# Shaping a nanobody against a glutathione S-transferase from Isoptericola

A phenylalanine on a helix is the landmark of this site on the Isoptericola glutathione S-transferase. Around it lie valines, a histidine and loops rich in glycine and aspartate, offering both greasy surface and backbone groups for hydrogen bonding. All structures and outcomes here are computed, and none has experimental confirmation.

Target sequence: MPTIWHLTDPDTWTQAQVRGVFSESTRGASIEQVGFLHGSYADQLALVTSFVYGDVTGPMVALGIDPVLLLARGLEVREEPGDPDDRTHFPHVHGGDLPLDVITKVIPVTVTDGVLGGWALSRGPGD

Starting nanobody: EVQLVESGGGVVQPGGSLRLSCVASRIDISIYLMAWYRQTPGNQRDWLATINSGGKTKYADSVKGRFTVSRDNAKNTVYLQMNSLRPEDTALYYCRDFTRGYWGQGTLVTVSS

Structure prediction before any mutation:
């Protein structure tokens, strides 16, 4: 099962570590508000960056979420449409806020005018 | 309650122009991907255009070069400028806040000779 990635800003990640849970669904909206966490596979992260962070230039953090640990914690991954044309399916995480121990990778990245930099991972086992 | 309200629809001759507006309330759309769709009777909504928070746009092939999406974040508004209108552009036009999944009620555009 491929790693599920979630792009967030460093301050949001810092606050999640203080609180002990990760509660962001996507920029500007919580998991509680939306009903699930917006995730992406590695080869989808650049597209998501353009959707969500088009006005942003600066350091960001890519959080790697282990889907096996998600299941063990009672959370569920659903493949659902996540683009305006309904042609691309994304891994959405249902079931509530994420306990931090399901987040097993933390990769600093850069965004320049909505373009993801420093990202070379592709979808696959053990990405 | 979040609301998206489209306006600016009407009747126009082929080759004419219209500008649609989508005003959002109780959500700040400045950080969200916004989109326009249209629907004819008996069909699914067709995606037309998106504009991201940085103002970068994408268009469906059927409208590329004729339609322009823009945003005015100070007015919490998204626009669709429609030029060179054709009878096949007759439809109910919707805006969408893609992040939260909200839809407006639509505004009718009729292009008739």
């Amino acid at each position: 099962m491929p790693t599920i990635w979630h792009l967030t800003d460093p301050d949001t990640w810092t606050q999640a570590q203080v609180r002990g849970v990760f509660s962001e669904s996507t920029r500007g909206a919580s998991i509680e508000q939306v009903g699930f966490l917006h995730g992406s596979y590695a080869d989808q992260l650049a597209l998501v960056t353009s959707f969500v962070y088009g006005d942003v230039t600066g350091p960001m953090v890519a959080l790697g979420i282990d889907p096996v640990l998600l299941l063990a914690r009672g959370l569920e991954v659903r493949e659902e449409p996540g683009d305006p044309d309904d042609r691309t399916h994304f891994p959405h995480v249902h079931g509530g806020d994420l306990p931090l121990d399901v987040i097993t990778k933390v990769i600093p990245v850069t965004v320049t005018d909505g373009v993801l930099g420093g990202w070379a991972l592709s979808r696959g086992p053990g990405d | 309650e979040v609301q998206l309200v489209e306006s600016g629809g009407g009747v126009v001759q082929p080759g004419g122009s219209l500008r649609l507006s989508c005003v959002a309330s109780r959500i700040d759309i400045s950080i969200y991907l916004m989109a326009w769709y249209r629907q004819t009777p008996g069909n699914q909504r067709d995606w037309l255009a998106t504009i991201n928070s940085g103002g970068k746009t994408k268009y469906a092939d059927s409208v590329k070069g004729r339609f322009t999406v823009s945003r005015d974040n100070a007015k919490n508004t998204v626009y669709l400028q429609m030029n060179s209108l054709r009878p096949e552009d007759t439809a109910l036009y919707y805006c969408r806040d893609f992040t939260r999944g909200y839809w407006g009620q639509g505004t009718l555009v009729t292009v008739s000779s």

Numbering runs sequentially along each chain and follows no antibody scheme. That phenylalanine is target Phe51, and binder Leu33 starts out resting against it. Nearby, the binder's CDR1 loop meets target Arg27 and Gly28, CDR2 follows the target's 50–55 stretch, and framework residues cover target Pro84.

Every change is made in the binder. Each design is built on and compared with the template, meaning the best design so far, and its changes carry forward only if it becomes the template.

## p.Phe98Trp and p.Arg100Tyr

This pair of CDR3 changes, compared with the starting nanobody, is predicted to enhance affinity. Phe98 lies along target Gly82, Asp83 and Pro84, whereas Trp98 settles against target His38, Phe51 and Val52 and hydrogen-bonds to the Gly82 backbone. Tryptophan offers a broader ring and an NH donor that phenylalanine lacks.

Tyr100 keeps arginine's contact with target Ala29 and adds Gln33 and Val34, plausibly because a flat ring covers this patch better than a flexible, charged chain. Either change could supply the gain, and both enter the template.

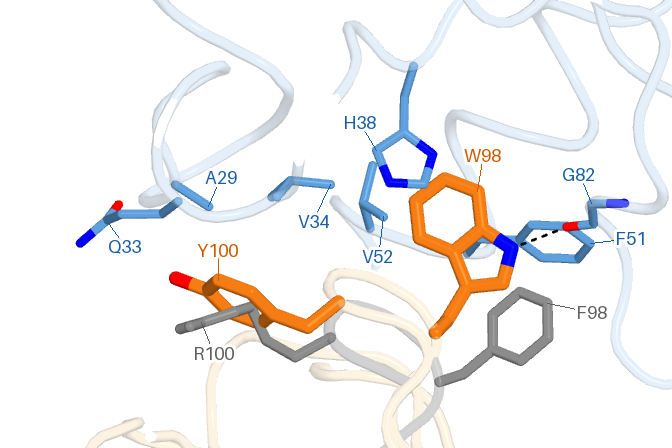
p.Phe98Trp and p.Arg100Tyr, with old side chains gray, new ones orange and target residues, including Ala29, Val34, His38, Phe51 and Gly82, blue. These views use one predicted model apiece and draw its polar contacts as dashes; the text follows the consensus of the predictions, so the two can differ.

## p.Tyr32Phe, p.Asn52Pro and p.Tyr100Val

Carrying these changes, the modelled complex appears much less stable than the template. No reliable pose emerges, so only the old contacts can guide us. Tyr32 in CDR1 hydrogen-bonds to the backbone of target Arg27 and Gly28, and Asn52 in CDR2 to that of target Ser50. Neither new side chain can donate such a bond, and valine has less reach than Tyr100.

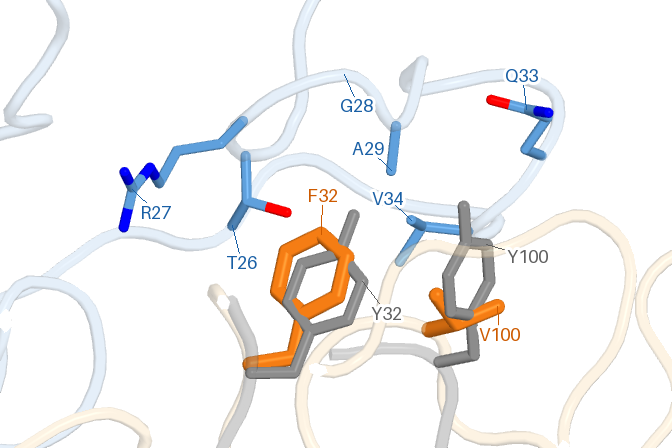
p.Tyr100Val and p.Tyr32Phe beside target Arg27, Gly28, Ala29, Gln33 and Val34.

## p.Ser53Glu and p.Tyr100Lys

With the template as the baseline, this pair lowers predicted affinity. Ser53 in CDR2 hydrogen-bonds to target Asp55 and the Gly54–Asp55 backbone, while Glu53 only brushes target Arg27 and Val52. A long acid probably sits poorly beside an aspartate. Lys100 does bond to the backbone of target Gln33 and Val34, but the nanobody shifts, and binder Ile31, Asn52 and Trp98 lose their contacts with target Arg27, Ser50 and Phe51, respectively.

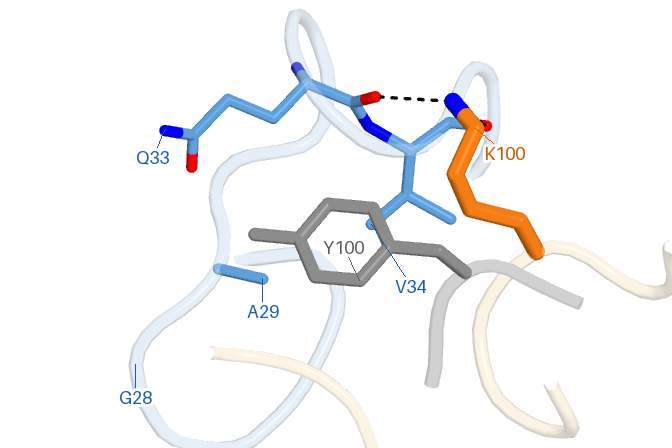
p.Tyr100Lys near target Gly28, Ala29, Gln33 and Val34.

## p.Ile31Phe, p.Asn52His and p.Gly54Arg

Against the target, this form is predicted to perform far worse than the template. In the template, Ile31 of CDR1 leans on target Arg27, Asn52 bonds to the target Ser50 backbone, and binder Gly54 skims target Gly54 and Asp55. All the replacements are larger, so crowding is possible, but there is no dependable structure to check.

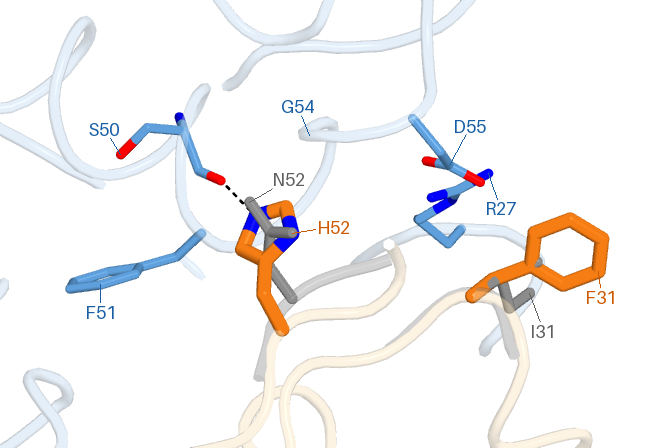
p.Ile31Phe and p.Asn52His near target Arg27, Ser50, Phe51 and Asp55.

## p.Ile31Tyr and p.Tyr100Lys

For this variant, predicted binding deteriorates sharply. The changes disturb Ile31 on target Arg27 and Tyr100 on target Ala29, Gln33 and Val34, and the placement of the nanobody becomes uncertain. Lys100 allows a pose when paired with Glu53, so lysine alone is an incomplete explanation.

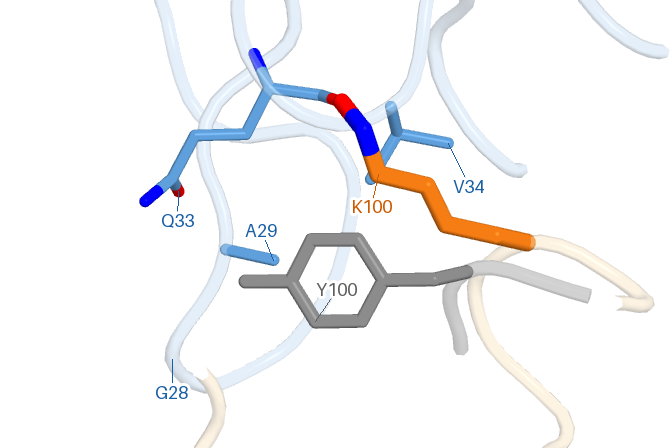
p.Tyr100Lys with target Gly28, Ala29, Gln33 and Val34.

## p.Gly54Met and p.Trp98Ile

This variant may well bind far less tightly than the template, going by the prediction. No convincing complex forms. Isoleucine is hydrophobic, but it lacks both the ring that Trp98 sets against target His38, Phe51 and Val52 and the donor for the Gly82 backbone. Met54 also adds bulk where glycine just grazes the target, so the blame cannot be divided.

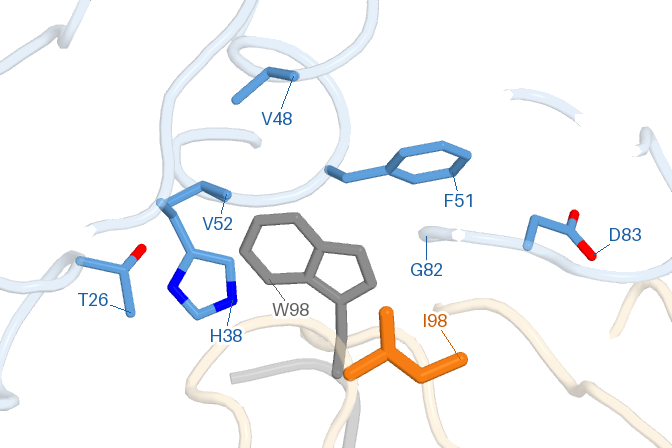
p.Trp98Ile among target His38, Phe51, Val52 and Gly82.

## p.Ile31Tyr and p.Tyr100Gly

This pair, compared with the template, is predicted to reduce affinity. Tyr31 keeps the contact with target Arg27 and extends to Gly28, while Gly100 has no side chain to cover target Ala29, Gln33 and Val34. Binder Tyr32 gains packing on target Arg27 and binder Arg96 a salt bridge to target Asp86, but Ser53 stops packing on target Asp55. The uncovered patch is a likely cost, although the contacts do not explain why glycine fares less badly than lysine alongside Tyr31.

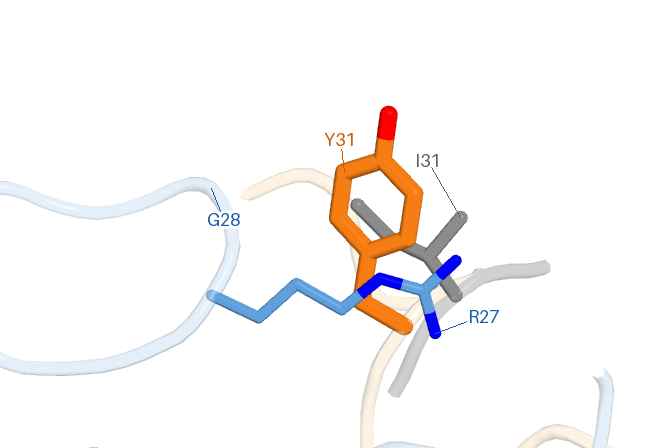
p.Ile31Tyr beside target Arg27 and Gly28.

## p.Ile31Trp, p.Trp98Asn and p.Thr99Leu

With these changes, the computed complex looks far less stable than the template. Its geometry is unresolved. Asparagine can donate a hydrogen bond but cannot match the nonpolar surface of Trp98. Thr99 in CDR3 nestles against target Thr26 and bonds through its backbone to target His38, an arrangement a longer leucine might upset. Trp31 adds considerable bulk beside target Arg27.

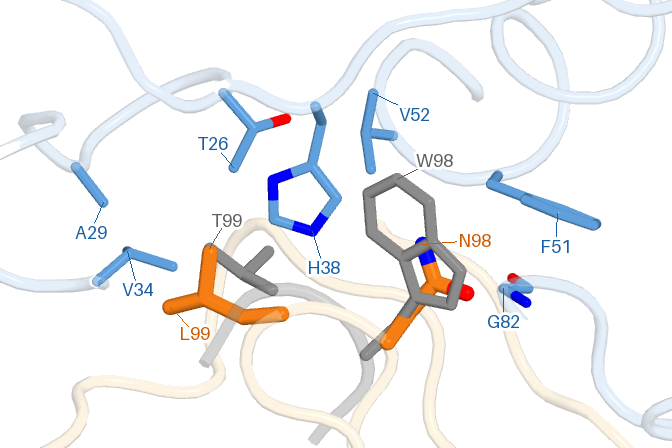
p.Trp98Asn and p.Thr99Leu near target Thr26, His38, Phe51 and Val52.

## p.Tyr32Asn, p.Gly101Gln and p.Tyr102Glu

Relative to the template, these changes raise predicted affinity by a large margin. The new side chains themselves touch little. Asn32 gives up tyrosine's bonds to the target Arg27–Gly28 backbone and only grazes target Phe51 and Val52. In CDR3, Gln101 brushes target Phe36, His38, Pro81 and Gly82, where glycine has no lasting contact, and Glu102 loses tyrosine's faint touch on target Gln33.

The notable difference is at unchanged binder Ser53. It stops packing on target Asp55 but gains a backbone-to-backbone bond with target Phe51, plus packing on Val52 and a bond to that residue's backbone. Perhaps the changes let CDR2 seat more closely, though none can be credited alone. All three enter the template.

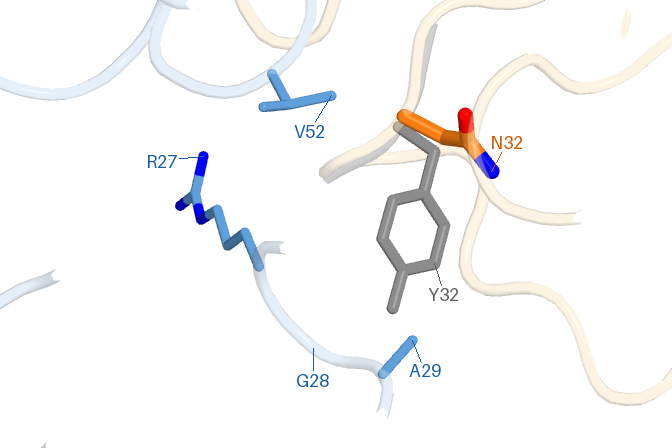
p.Tyr32Asn near target Arg27, Gly28, Ala29 and Val52.

## p.Ile31Leu and p.Ser53Pro

In the prediction, this form performs worse than the updated template. Leu31 still rests on target Arg27. Pro53 keeps the packing on target Val52 but loses serine's hydrogen bonds along target Phe51 to Asp55. Proline has neither a hydroxyl nor a backbone NH, which makes it the likelier culprit. Binder Asn52 also leaves target Phe51, while Gln101 gains packing on target Phe36.

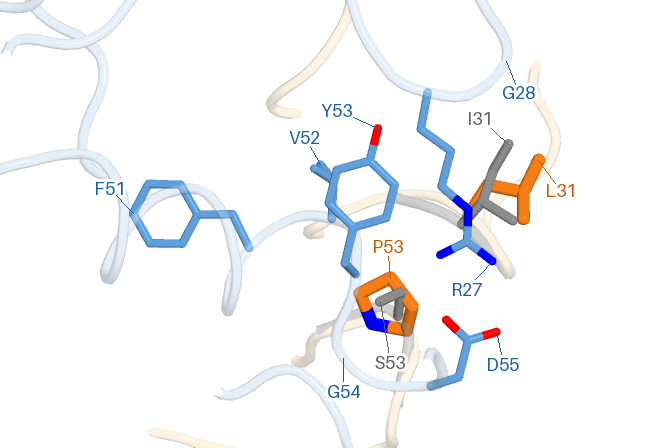
p.Ser53Pro and p.Ile31Leu with target Arg27 and the Phe51–Asp55 stretch.

## p.Ser53Ile and p.Tyr100Asp

With this pair, modelled binding probably deteriorates a great deal. No pose is trustworthy, but both changes look chemically mismatched. Isoleucine puts a branched hydrocarbon where Ser53 bonds to the target backbone and Asp55. Aspartate puts a short, charged group where Tyr100 covers the nonpolar target Ala29 and Val34.

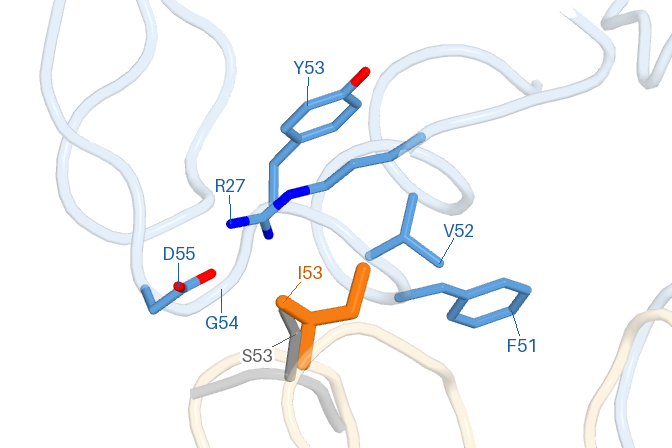
p.Ser53Ile, laid onto the template's pose, beside target Phe51, Val52 and Asp55.

## p.Ser53Phe and p.Arg96Lys

This variant is expected to bind much less tightly than the template. Phe53 lies against target Arg27 and Gly28, abandoning serine's hydrogen bonds. In CDR3, the template's Arg96 forms a salt bridge with target Asp86, which the shorter Lys96 scarcely reaches despite its equal charge. Binder Ile31, Asn52 and Trp98 lose packing on target Arg27, Phe51 and Val48, respectively, although Trp98 gains some on Gly82. The disturbance appears to spread well beyond the changed positions.

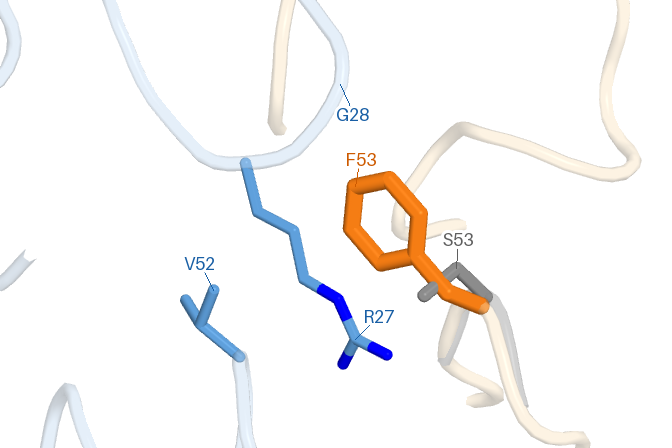
p.Ser53Phe, with the old binder laid onto the new pose, near target Arg27, Gly28 and Val52.

## p.Lys56Ile, p.Trp98Phe and p.Glu102Tyr

These changes are predicted to reduce affinity greatly from the template's level. Binder positions 56 and 102 make no persistent target contact before or after, which points toward position 98 without isolating it. Trp98 in this template fits among target Thr26, His38, Val48, Phe51 and Val52, whereas Phe98 returns to target Gly82, Asp83 and Pro84. Ser53 also loses bonds to the target Phe51 and Tyr53 backbone, and framework Trp47 leaves target Asp85.

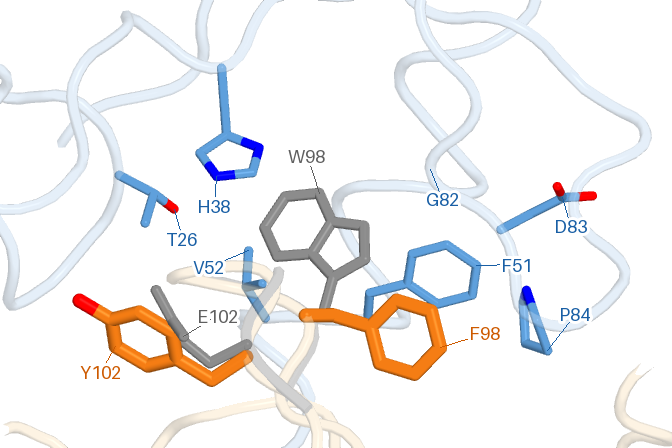
p.Trp98Phe and p.Glu102Tyr, with target His38, Phe51, Val52, Gly82 and Pro84.

## p.Asn32Asp and p.Gly54Arg

Carrying this pair, the predicted complex appears much less stable than the template. Arg54 packs against target Gly54 and Asp55 and even forms a salt bridge with target Asp113. However, Asp32 loses asparagine's light contact, binder Asn52 comes off target Phe51, and Ser53 loses its bonds to the target Phe51 and Val52 backbone. A new ion pair at the edge seems a poor trade for close seating of CDR2.

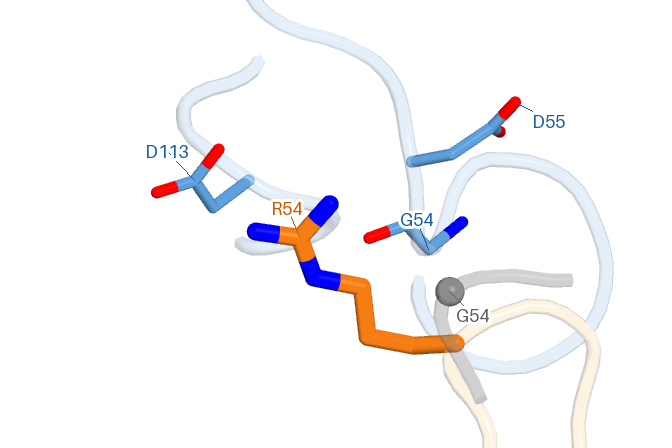
p.Gly54Arg beside target Gly54, Asp55 and Asp113.

## p.Ile31Lys, p.Asn32Tyr and p.Trp98Gln

Judged against the template, this combination lowers computed affinity steeply. It yields no credible pose. Lys31 would bring positive charge up to target Arg27, Tyr32 restores bulk where asparagine hardly touches the target, and Gln98 offers a polar chain to the largely nonpolar surface around target Phe51. Any of these could contribute.

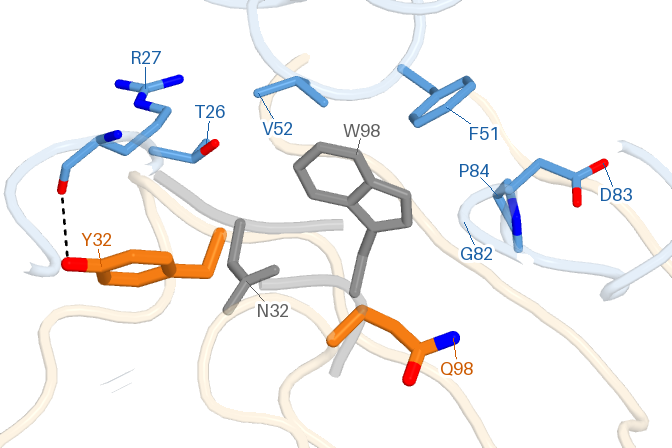
p.Trp98Gln and p.Asn32Tyr near target Thr26, Arg27, Phe51 and Val52.

## p.Asn32Tyr, p.Trp98Phe and p.Gln101Gly

This form, which restores three starting residues, is predicted to perform far worse than the template. Tyr32 merely brushes target Thr26 to Ala29 and Phe51, and Gly101 loses glutamine's light contacts. Phe98 again lies along target Gly82 to Pro84. As in the previous Phe98 design, Ser53 loses its backbone bond to target Phe51 and Trp47 leaves target Asp85, hinting that the residue at 98 influences how the whole nanobody sits.

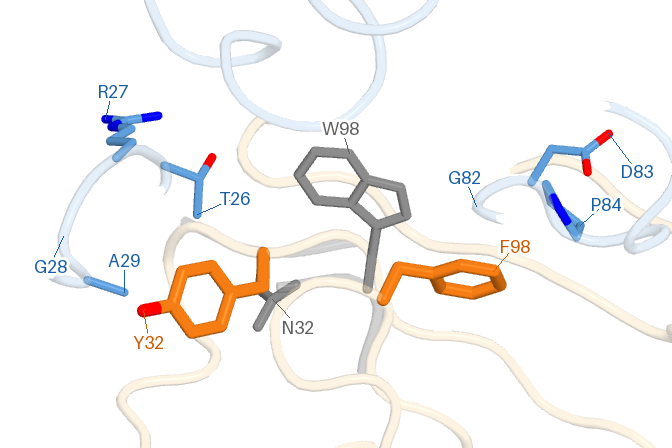
p.Trp98Phe and p.Asn32Tyr with target Arg27, Gly28, Gly82 and Pro84.

## p.Leu33Asp, p.Asn52Tyr and p.Thr99Phe

For this variant, computed binding deteriorates severely. The nanobody finds no well-defined position. Leu33 in CDR1 spans target Phe51 and Pro84, a greasy setting where burying aspartate should be costly. The other changes put large rings in place of Asn52, by target Ser50 and Phe51, and Thr99, by target Thr26 and His38, where room may be limited.

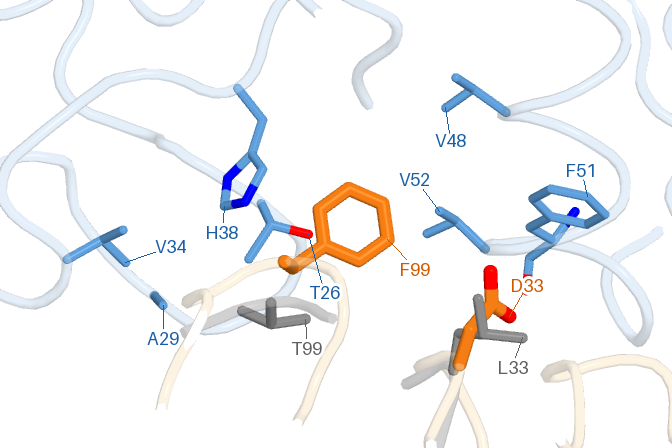
p.Thr99Phe and p.Leu33Asp near target Thr26, His38, Phe51 and Val52.

## p.Ile31Val, p.Asn52Asp and p.Tyr100Thr

The prediction suggests that this variant binds far less tightly than the template. Again the pose is too uncertain to read. Asp52 keeps asparagine's shape but loses the amide donor suited to the target Ser50 backbone. Val31 and Thr100 offer less surface to target Arg27 and the Ala29–Val34 patch, respectively, so several modest losses may add up.

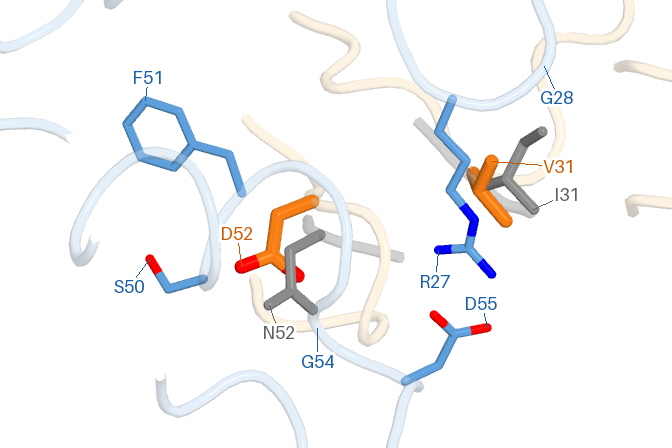
p.Ile31Val and p.Asn52Asp beside target Arg27, Ser50 and Phe51.

## p.Ile31Thr, p.Leu33Gly and p.Ser53Asp

These changes, compared with the template, are predicted to reduce affinity substantially. No firm pose is available. Thr31 trims the nonpolar surface facing target Arg27, and Gly33 removes the side chain bridging target Phe51 and Pro84. Asp53 would set a negative charge near target Asp55 and backbone carbonyls, which probably prefer serine's hydroxyl.

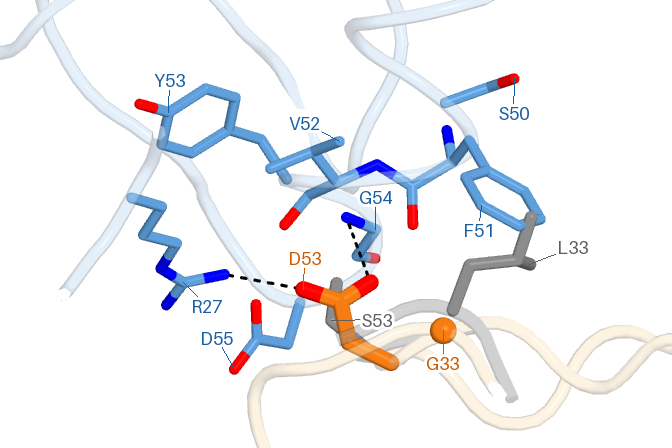
p.Ser53Asp and p.Leu33Gly with target Arg27, Phe51, Val52 and Asp55.

## What this target wants from a binder

The best design overall carries p.Tyr32Asn, p.Phe98Trp, p.Arg100Tyr, p.Gly101Gln and p.Tyr102Glu. It has a confidently modelled interface and is predicted to bind far better than the starting nanobody.

Final nanobody: EVQLVESGGGVVQPGGSLRLSCVASRIDISINLMAWYRQTPGNQRDWLATINSGGKTKYADSVKGRFTVSRDNAKNTVYLQMNSLRPEDTALYYCRDWTYQEWGQGTLVTVSS

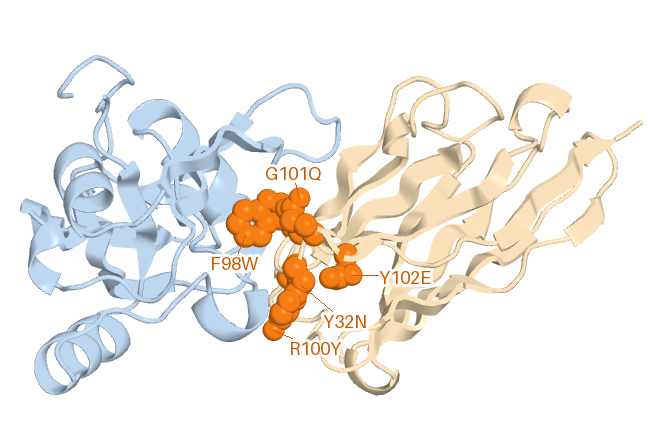
The whole final complex, with the target pale blue, the binder pale orange and side chains that differ from the start as orange spheres.

Because the changes come in groups, preferences at single positions are inferences. In CDR3, the predictions favor Trp98, which packs around target His38, Phe51 and Val52 while bonding to the Gly82 backbone, and Tyr100, which covers target Ala29, Gln33 and Val34. Compact Thr99 sits by target Thr26 and His38, and Arg96 has the reach to pair with target Asp86.

In CDR2 they favor small hydrogen-bond donors, with Asn52 at the target Ser50 backbone and Ser53 along target Phe51 to Asp55, next to an unobtrusive binder Gly54. In CDR1 they favor aliphatic Ile31 on target Arg27 and Leu33 across target Phe51 and Pro84. Binder Tyr37, Trp47 and Thr50, never varied here, also cover that proline. Asn32, Gln101 and Glu102 are favored as a set, apparently for indirect reasons.

The predictions argue against bulk or acidic groups at binder positions 52 and 53, proline in either place, smaller or charged replacements for Trp98 and Tyr100, and peripheral salt bridges gained at the expense of CDR2's hydrogen bonds to the target backbone.